A tryptophan on one of the target's helices lies against four nonpolar side chains of the starting binder at once. The target is an alginate lyase domain-containing protein from Rhodobacterales, and the binder is a nanobody. All structures here are computed, and each change in binding is a model's prediction rather than a measurement.

Target sequence: MLNLSHNANLALAIGSANWILARFAAWDDDRKAWDFVNAVWAEMSEDYACTHYYPPDDEWRGPIRGSIVTAMTILFDALDERGNNPTMADRSTWMDNFAHHVITPIGPYEIWFEQIVRRFERTHSWEAEGWPKPDLFDDRFPQGRVLSPEALDPEIDYRPEAAPDALRRYVDRLRRDGNLFVLDADEVADSQGRRR

Starting nanobody: QVQLQESGGGLVQPGGSLRLSCAASGSIFMIFAMGWYRQAPGKQREQVATILYDGSTLYADSVKGRFTISRDNAKNTVYLQMNSLKPEDTAVYYCNAYAFFGGFELEESWGQGTQVTVSS

The predicted pose of the binder on its target:
């Protein structure tokens, strides 16, 4: 969604991936896909990051697991992207298009997506973030304020000012619960070539 | 959080019938799948019957033709009609659901289980 910030597009892509994983949850109980998608929220955190996860090809085939890995692939391709180009808007669009391909009946997904896009247009649009509209010759793309998982819940009175603390608590919980895809501050510092 | 409450288990003779119920409550945005697993002593928990978001159903081969899963969406409740019961159906039956709790967190939830005993 080109009118939304980088972080809002990443959150949309995560939400659409959650719907796709949920669509197939009854056939596949492998928790690594869910753990990876949850860990992608760490990409918005200052002190955390999400590691890449490359599922073994021989384990991730067929119409069910192949669909799950397609959603994961769209997200992991986004892990190295920075917020100054429109590529993240493409990733949220690709995930939404894939959701339309695999979710049936599609109606409840579309209602959810519309509700969240309308919320993000008020809170995380280029205008809401104080950015000028994109120029076709300018590759700037606003990173935007961080979001937290409750931004994807249309039933909550969403408070974007609370999202940084909520995101930190969520990622801290993922780490405490043994999520293997979340890198902490020491691991991030080591990946940047510094010892702590 | 989704809370699942099973009922309807008990002791029955071979060839008899039981009807299990499972009611979901709590903050629920969407239930994608709801159904029943069972676990006999010394065995792994196995899928019995599942009803999906689109209304389609999945059954274990060992129960096809004997068990029927159904749902009442208004009550967030699923039912398992178990007919022609056999001693090998003896197990603890667990309700299971895949749900968006609050619309943003995908959660697998389990009931406490209800005993079904088929004995002559």
């Amino acid at each position: 969604m080109l009118n939304l910030s980088h972080n809002a597009n990443l959150a949309l892509a995560i939400g659409s991936a959650n719907w796709i994983l949920a669509r197939f949850a009854a056939w596949d109980d492998d928790r690594k896909a869910w753990d990876f998608v949850n860990a992608v929220w760490a990409e918005m955190s200052e002190d955390y990051a999400c590691t890449h996860y490359y599922p073994p090809d021989d384990e991730w085939r067929g119409p069910i697991r192949g669909s799950i890995v397609t959603a994961m692939t769209i997200l992991f391709d986004a892990l190295d992207e920075r917020g100054n180009n429109p590529t993240m808007a493409d990733r949220s669009t690709w995930m939404d298009n894939f959701a339309h391909h695999v979710i049936t009946p599609i109606g409840p997904y579309e209602i959810w997506f519309e509700q969240i896009v309308r919320r993000f247009e008020r809170t995380h649009s280029w205008e809401a973030e104080g950015w000028p509209k994109p120029d076709l010759f300018d590759d700037r793309f606003p990173q935007g304020r961080v979001l937290s998982p409750e931004a994807l819940d249309p039933e909550i009175d969403y408070r974007p000012e609370a999202a940084p603390d909520a995101l930190r608590r969520y990622v801290d919980r993922l780490r405490r619960d043994g999520n293997l895809f979340v890198l902490d501050a020491d691991e991030v510092a080591d990946s940047q070539g510094r010892r702590r | 959080q989704v809370q699942l409450q099973e009922s309807g288990g008990g002791l029955v003779q071979p060839g008899g019938s039981l009807r299990l119920s499972c009611a979901a409550s709590g903050s629920i945005f969407m239930i994608f799948a709801m159904g029943w697993y069972r676990q006999a002593p010394g065995k792994q928990r196995e899928q019995v019957a599942t009803i999906l978001y689109d209304g389609s159903t999945l059954y274990a081969d060992s129960v096809k033709g004997r068990f029927t899963i159904s749902r009442d969406n208004a009550k967030n409740t699923v039912y398992l009609q178990m007919n022609s019961l056999k001693p090998e159906d003896t197990a603890v039956y667990y309700c299971n659901a895949y749900a968006f709790f609050g619309g943003f967190e995908l959660e697998e939830s389990w009931g406490q289980g209800t005993q079904v005993t088929v004995s002559s």

With each chain numbered sequentially, that tryptophan is the target's Trp19, and it meets the binder's Phe29, Met30, Phe32 and Phe100. All three binding loops, CDR1, CDR2 and CDR3, reach the target. Each step replaces binder residues in the baseline, meaning the best design so far, and is judged against it.

We begin with F100Y in CDR3, where Phe100 rests against the target's Asn18 and Trp19. Given this replacement, the binder is predicted to bind far worse. The variant has no dependable modelled pose, so there are no new contacts to read. Tyrosine adds only a hydroxyl, which suggests that the spot lacks either room or a partner for it.

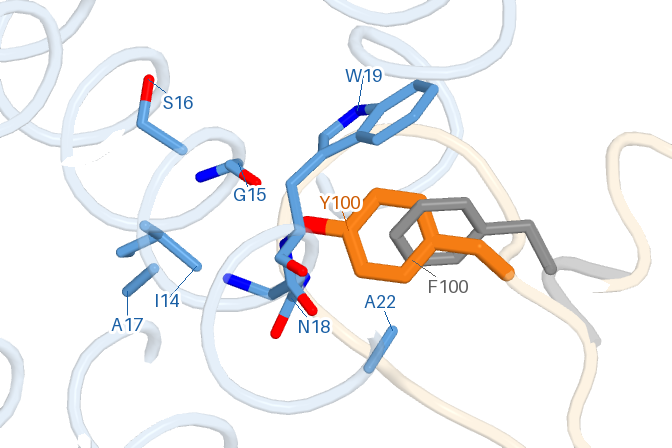
F100Y laid onto the earlier design's pose near the target's Asn18, Trp19 and Ala22, with the old side chain gray, the new one orange and target residues blue. Only one of the repeated predictions is pictured each time, with dashes for its possible hydrogen bonds; the discussion ignores those that don't recur across predictions.

Next comes Y53M+Y98L. In CDR2, Tyr53 lies against the target's Pro105 and Pro108 and hydrogen-bonds to the Pro105 backbone, while in CDR3, Tyr98 touches the target's Ala25 and Trp34. In this variant, predicted recognition is poorer than in the baseline, and the pose is uncertain. Both positions lose an aromatic ring and a hydroxyl, and we cannot tell which loss matters more.

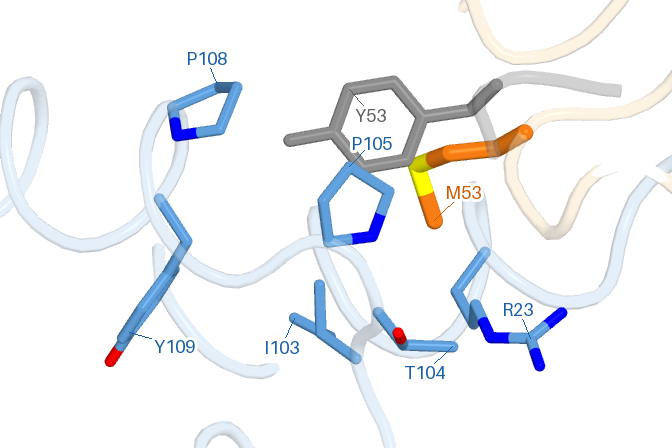
Y53M beside the target's Thr104, Pro105 and Pro108.

F100I returns to the phenylalanine that meets the target's Asn18 and Trp19. Where this replacement is made, predicted affinity climbs sharply, and the variant becomes the baseline. Ile100 keeps the contact with Asn18 and trades Trp19 for Ala22. A compact, branched hydrocarbon probably fits this helix face better than a broad ring does.

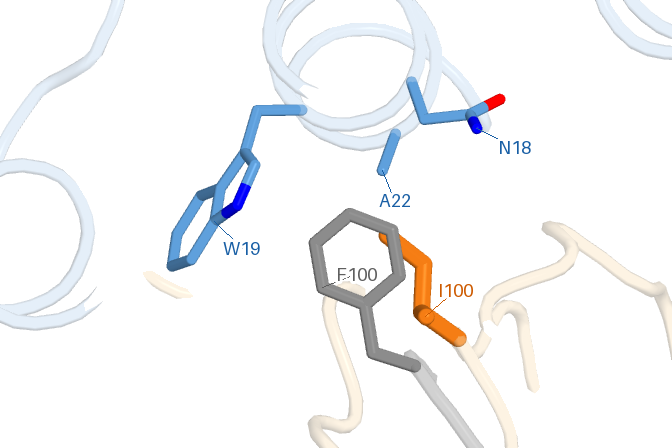
F100I with the target's Asn18, Trp19 and Ala22.

F32Y alters CDR1, where Phe32 sits against the target's Trp19 and Ala22. Modelled binding deteriorates badly versus the baseline, and no reliable pose emerges. Burying a hydroxyl means stripping away its water, a cost these nonpolar neighbours may be unable to repay.

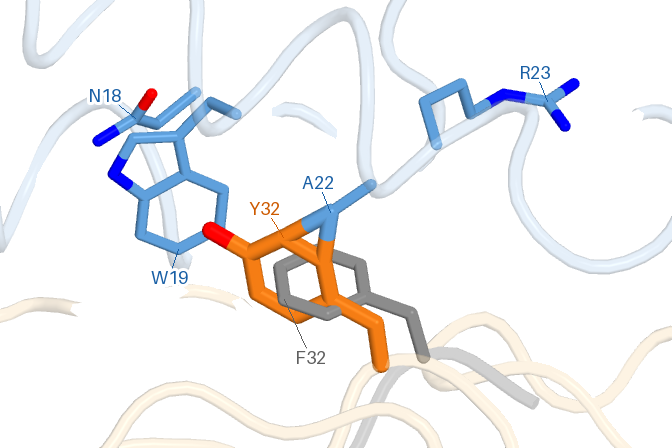
F32Y among the target's Asn18, Trp19, Ala22 and Arg23.

The next step is L58K+G102I. Leu58 in CDR2 leans on the target's Trp27, and Gly102 in CDR3 only grazes the target's Asp153. Predicted affinity is much worsened. The binder cannot be placed with confidence, and with a charge added in one loop and bulk in another, the cause stays open.

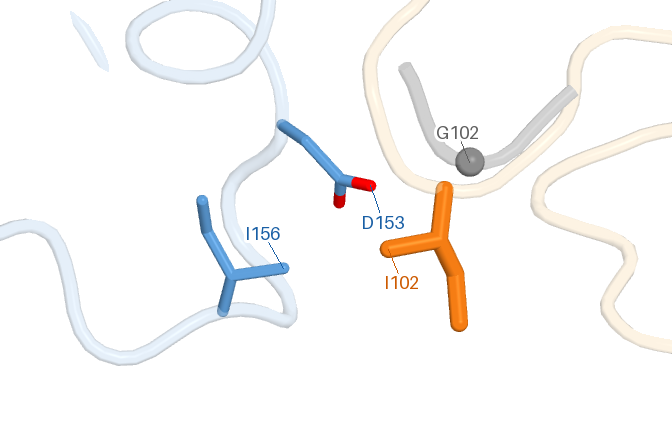
G102I near the target's Asp153 and Ile156.

F29Y changes a CDR1 ring that, in the baseline, touches the target's Trp19, Trp112 and Pro154. With this replacement, the binder is expected to bind much less well. Tyr29 retains Pro154 and reaches Glu155 but leaves both tryptophans, and the binder's Tyr98 loses the target's Ala26. The hydroxyl seems to draw the ring away from its aromatic partners toward more polar surroundings.

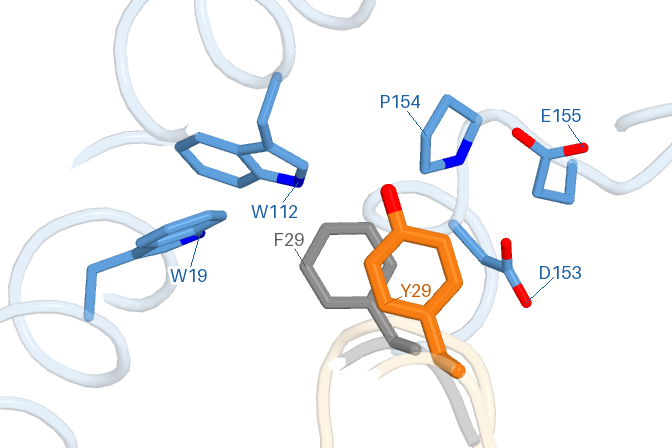
F29Y with the target's Trp19, Trp112, Pro154 and Glu155.

Now L58K is made alone, removing the leucine that rests on the target's Trp27. Predicted recognition is far poorer than in the baseline. Lys58 merely brushes Ala26 and Trp27. Elsewhere, the binder's Tyr53 loses the target's Thr104, while its Phe104 gains the target's Asp153. In this setting, lysine appears to give up a useful nonpolar contact. It could also account for the earlier L58K+G102I result, so that pair says little about Ile102.

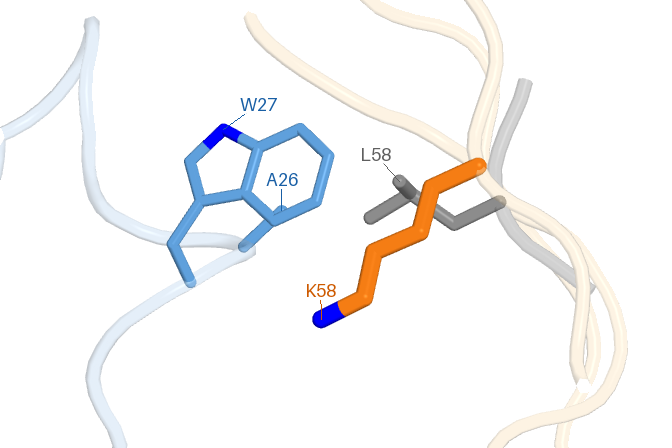
L58K beside the target's Ala26 and Trp27.

Y53D replaces the tyrosine that covers the target's Thr104, Pro105 and Pro108 and bonds to the Pro105 backbone. Computed affinity falls steeply, leaving no trustworthy pose. Aspartate is short and charged, so it probably cannot cover the prolines, and it cannot donate a hydrogen bond to a backbone carbonyl. Both variants lacking this tyrosine fare worse, though only this one isolates the position.

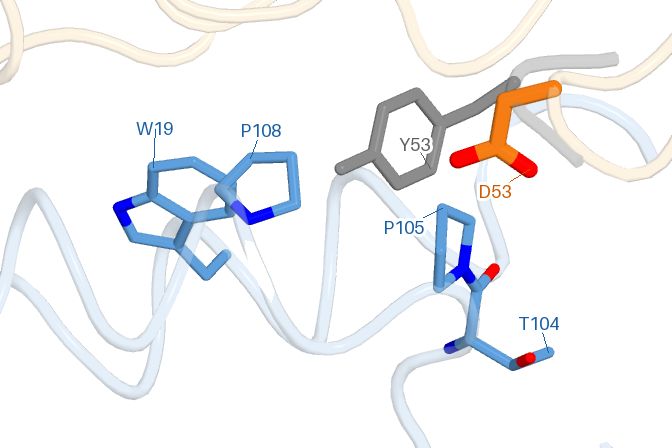
Y53D near the target's Trp19, Thr104, Pro105 and Pro108.

L52Y acts next door in CDR2, where Leu52 touches the target's Trp27. Predicted binding improves over the baseline, and Tyr52 is carried forward alongside Ile100. The new ring spans both Ala26 and Trp27. The binder's Asp54 also gains a salt bridge to the target's Arg23, and its Leu106 reaches the target's Ala25, although its Tyr53 lets go of Pro108. The broader side chain plausibly covers this patch better and settles the loop a little differently.

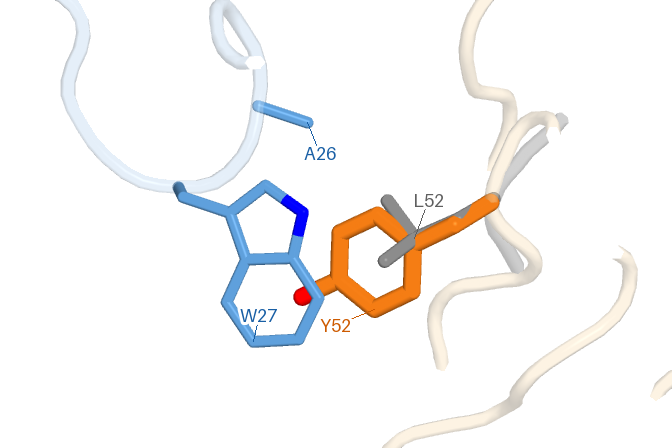
L52Y against the target's Ala26 and Trp27.

G102R+F104A changes two CDR3 residues. Gly102 scarcely reaches the target's Asp153, whereas Phe104 nestles among the target's Gly15, Asn18, Trp112 and Leu152. Affinity is predicted to be greatly worsened, and the pose is unresolved. Losing so well-surrounded a ring is the obvious suspect, but the pair alone cannot establish that.

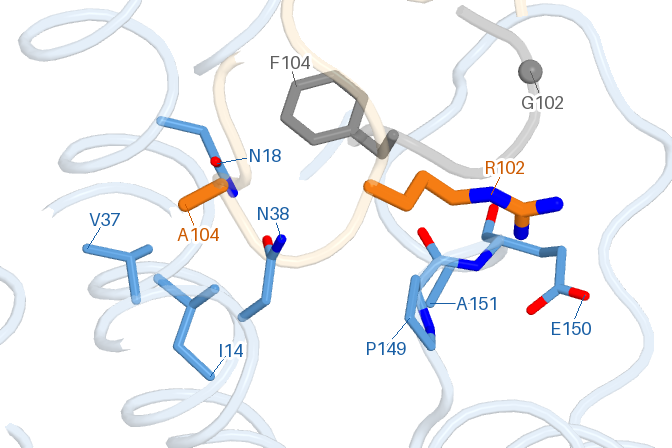
G102R+F104A laid onto the earlier design's pose, with the target's Asn18, Asn38, Pro149 and Glu150.

G102R by itself puts a long, positive side chain where glycine skims the target's Asp153. Given this replacement, the binder is expected to bind far worse. Arg102 lies against Glu155 but forms no salt bridge. Nearby acidic residues evidently do not guarantee charge pairing, though the contacts do not explain so large a drop.

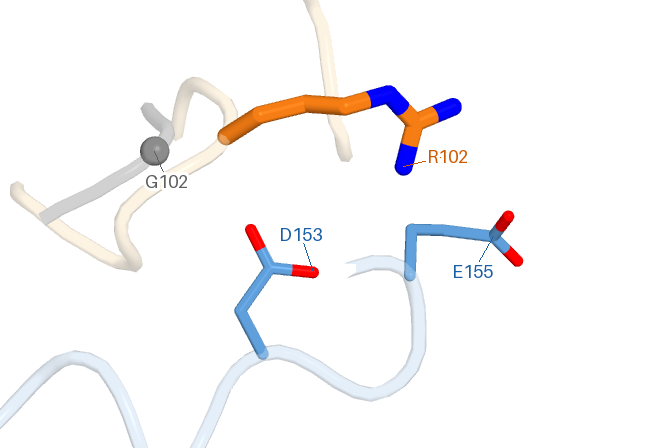
G102R near the target's Asp153 and Glu155.

F104A by itself removes the ring held by the target's Gly15, Asn18, Trp112 and Leu152. Predicted recognition is much poorer than in the baseline, with no convincing pose. A methyl group presumably leaves most of that space empty. Either half of the G102R+F104A pair is thus enough for a large predicted loss.

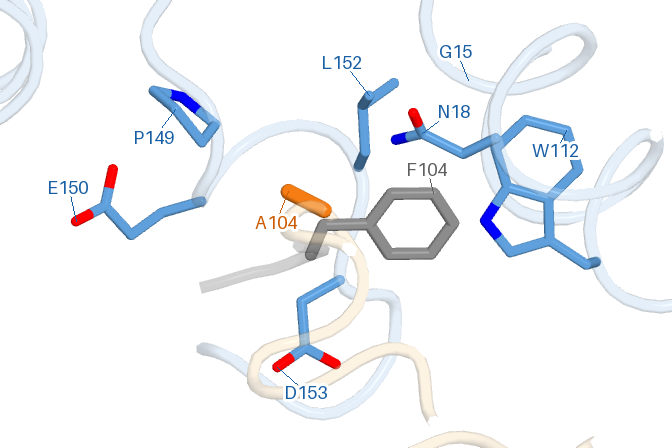
F104A among the target's Gly15, Asn18, Trp112 and Leu152.

G103A adds a methyl group to a CDR3 glycine that makes only glancing contact with the target's Pro149. Modelled affinity drops sharply, and the binder's placement becomes uncertain. So slight a contact does not explain this. Glycine permits backbone angles that other residues resist, and the loop may need them to position neighbouring Phe104.

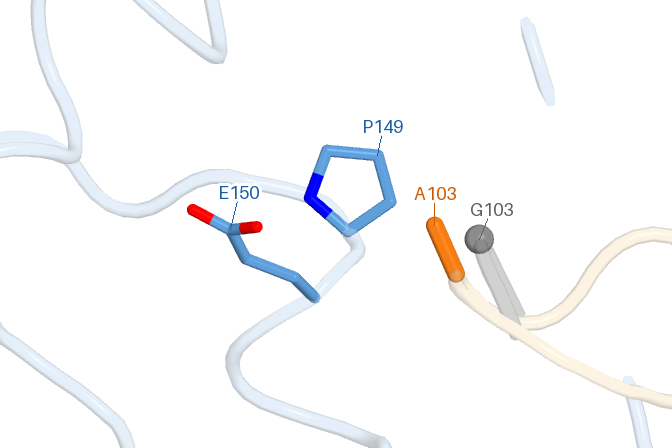
G103A beside the target's Pro149 and Glu150.

Y52L+G103A combines a return to leucine, where Tyr52 covers the target's Ala26 and Trp27, with the same change to the glycine near the target's Pro149. Predicted binding deteriorates greatly versus the baseline, again without a reliable pose. G103A does this much alone, so the step adds little about position 52.

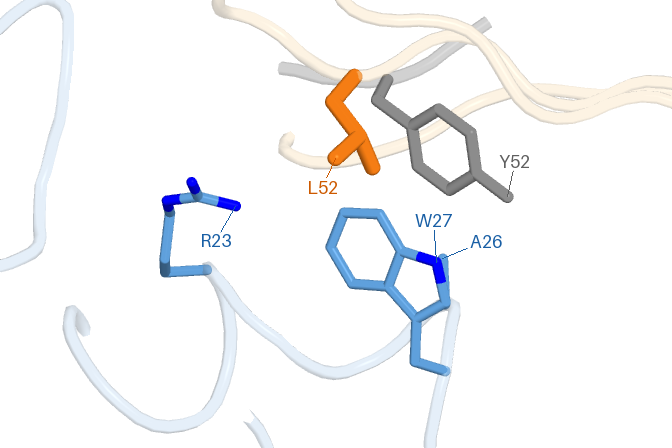
Y52L near the target's Arg23, Ala26 and Trp27.

I100H replaces the isoleucine that rests on the target's Asn18 and Ala22. Computed affinity is much worsened, and no pose can be trusted. Histidine, like tyrosine, brings a ring with polar atoms. Taken together, the variants here suggest a spot that accepts a nonpolar ring, prefers a compact aliphatic group and tolerates polarity poorly.

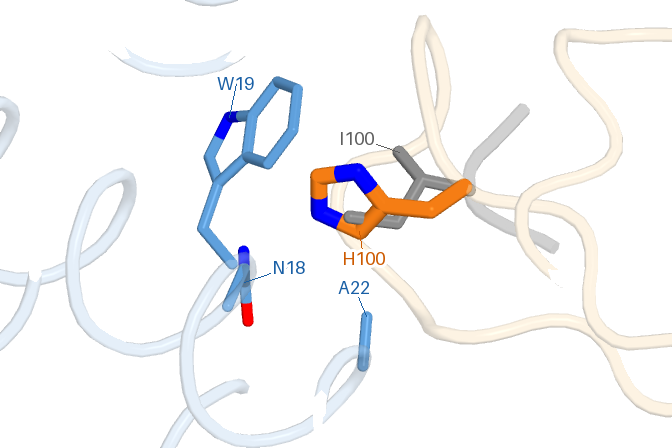
I100H with the target's Asn18, Trp19 and Ala22.

In L58K+G102R, Leu58 has no consistent target contact in the current baseline, and Gly102 just brushes the target's Asp153. Given both replacements, the binder is predicted to bind better, and the pair is kept. Arg102 now lies along Asp153, Glu155 and Ile156, forming salt bridges with both acids, and the binder's Phe104 gains the target's Trp19. Lys58 has no lasting contact.

Each replacement alone gave a large predicted loss, though L58K was tested before Tyr52 arrived, when Leu58 still touched Trp27. Giving up that leucine may now cost less. The contacts do not reveal why Arg102 finds its partners only alongside Lys58, so the gain belongs to the pair.

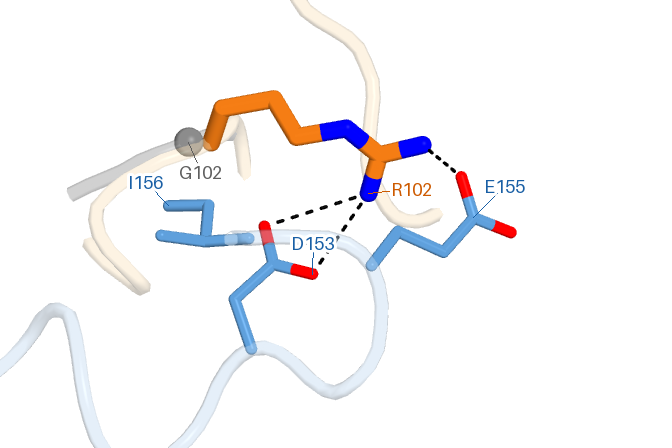
G102R with the target's Asp153, Glu155 and Ile156.

That variant is the best overall. It carries L52Y+L58K+F100I+G102R, has a confidently modelled interface and is predicted to bind far better than the starting nanobody.

Final nanobody: QVQLQESGGGLVQPGGSLRLSCAASGSIFMIFAMGWYRQAPGKQREQVATIYYDGSTKYADSVKGRFTISRDNAKNTVYLQMNSLKPEDTAVYYCNAYAIFRGFELEESWGQGTQVTVSS

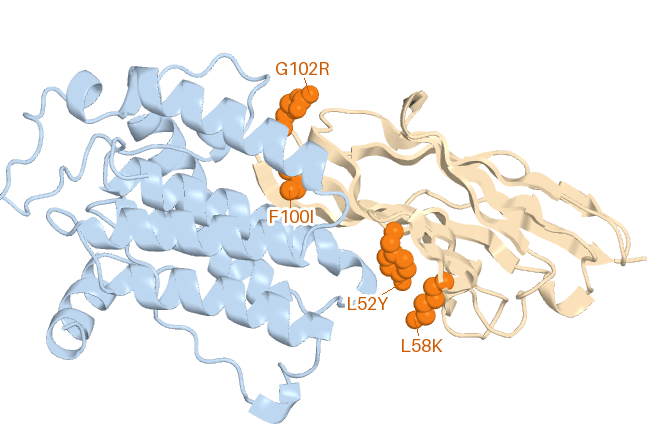
The whole final complex, with the target pale blue, the binder pale orange and the side chains that differ from the start as orange spheres.

The predictions favor a nonpolar centre around the target's Trp19, Ala22 and Trp112. That means phenylalanine at binder positions 29, 32 and 104, and a compact aliphatic residue such as isoleucine at 100. In CDR2 they favor tyrosine at 52, over the target's Ala26 and Trp27, and at 53, against its Pro105 loop. The binder's Met30, Tyr98 and Leu106 add further packing, though none was tested alone.

Around this centre, the model pairs the binder's Asp54, Glu105 and Glu108 with the target's Arg23, Arg173 and Arg31, respectively, and these too remain untested. Arginine at binder position 102 can engage the target's Asp153 and Glu155, but it is favored only together with Lys58, in a design that already has Tyr52.

The predictions disfavor added hydroxyls at binder positions 29 and 32, polar rings at 100, aspartate at 53, shrinking Phe104, and even a methyl group on Gly103. They also argue against adopting Lys58 or Arg102 singly.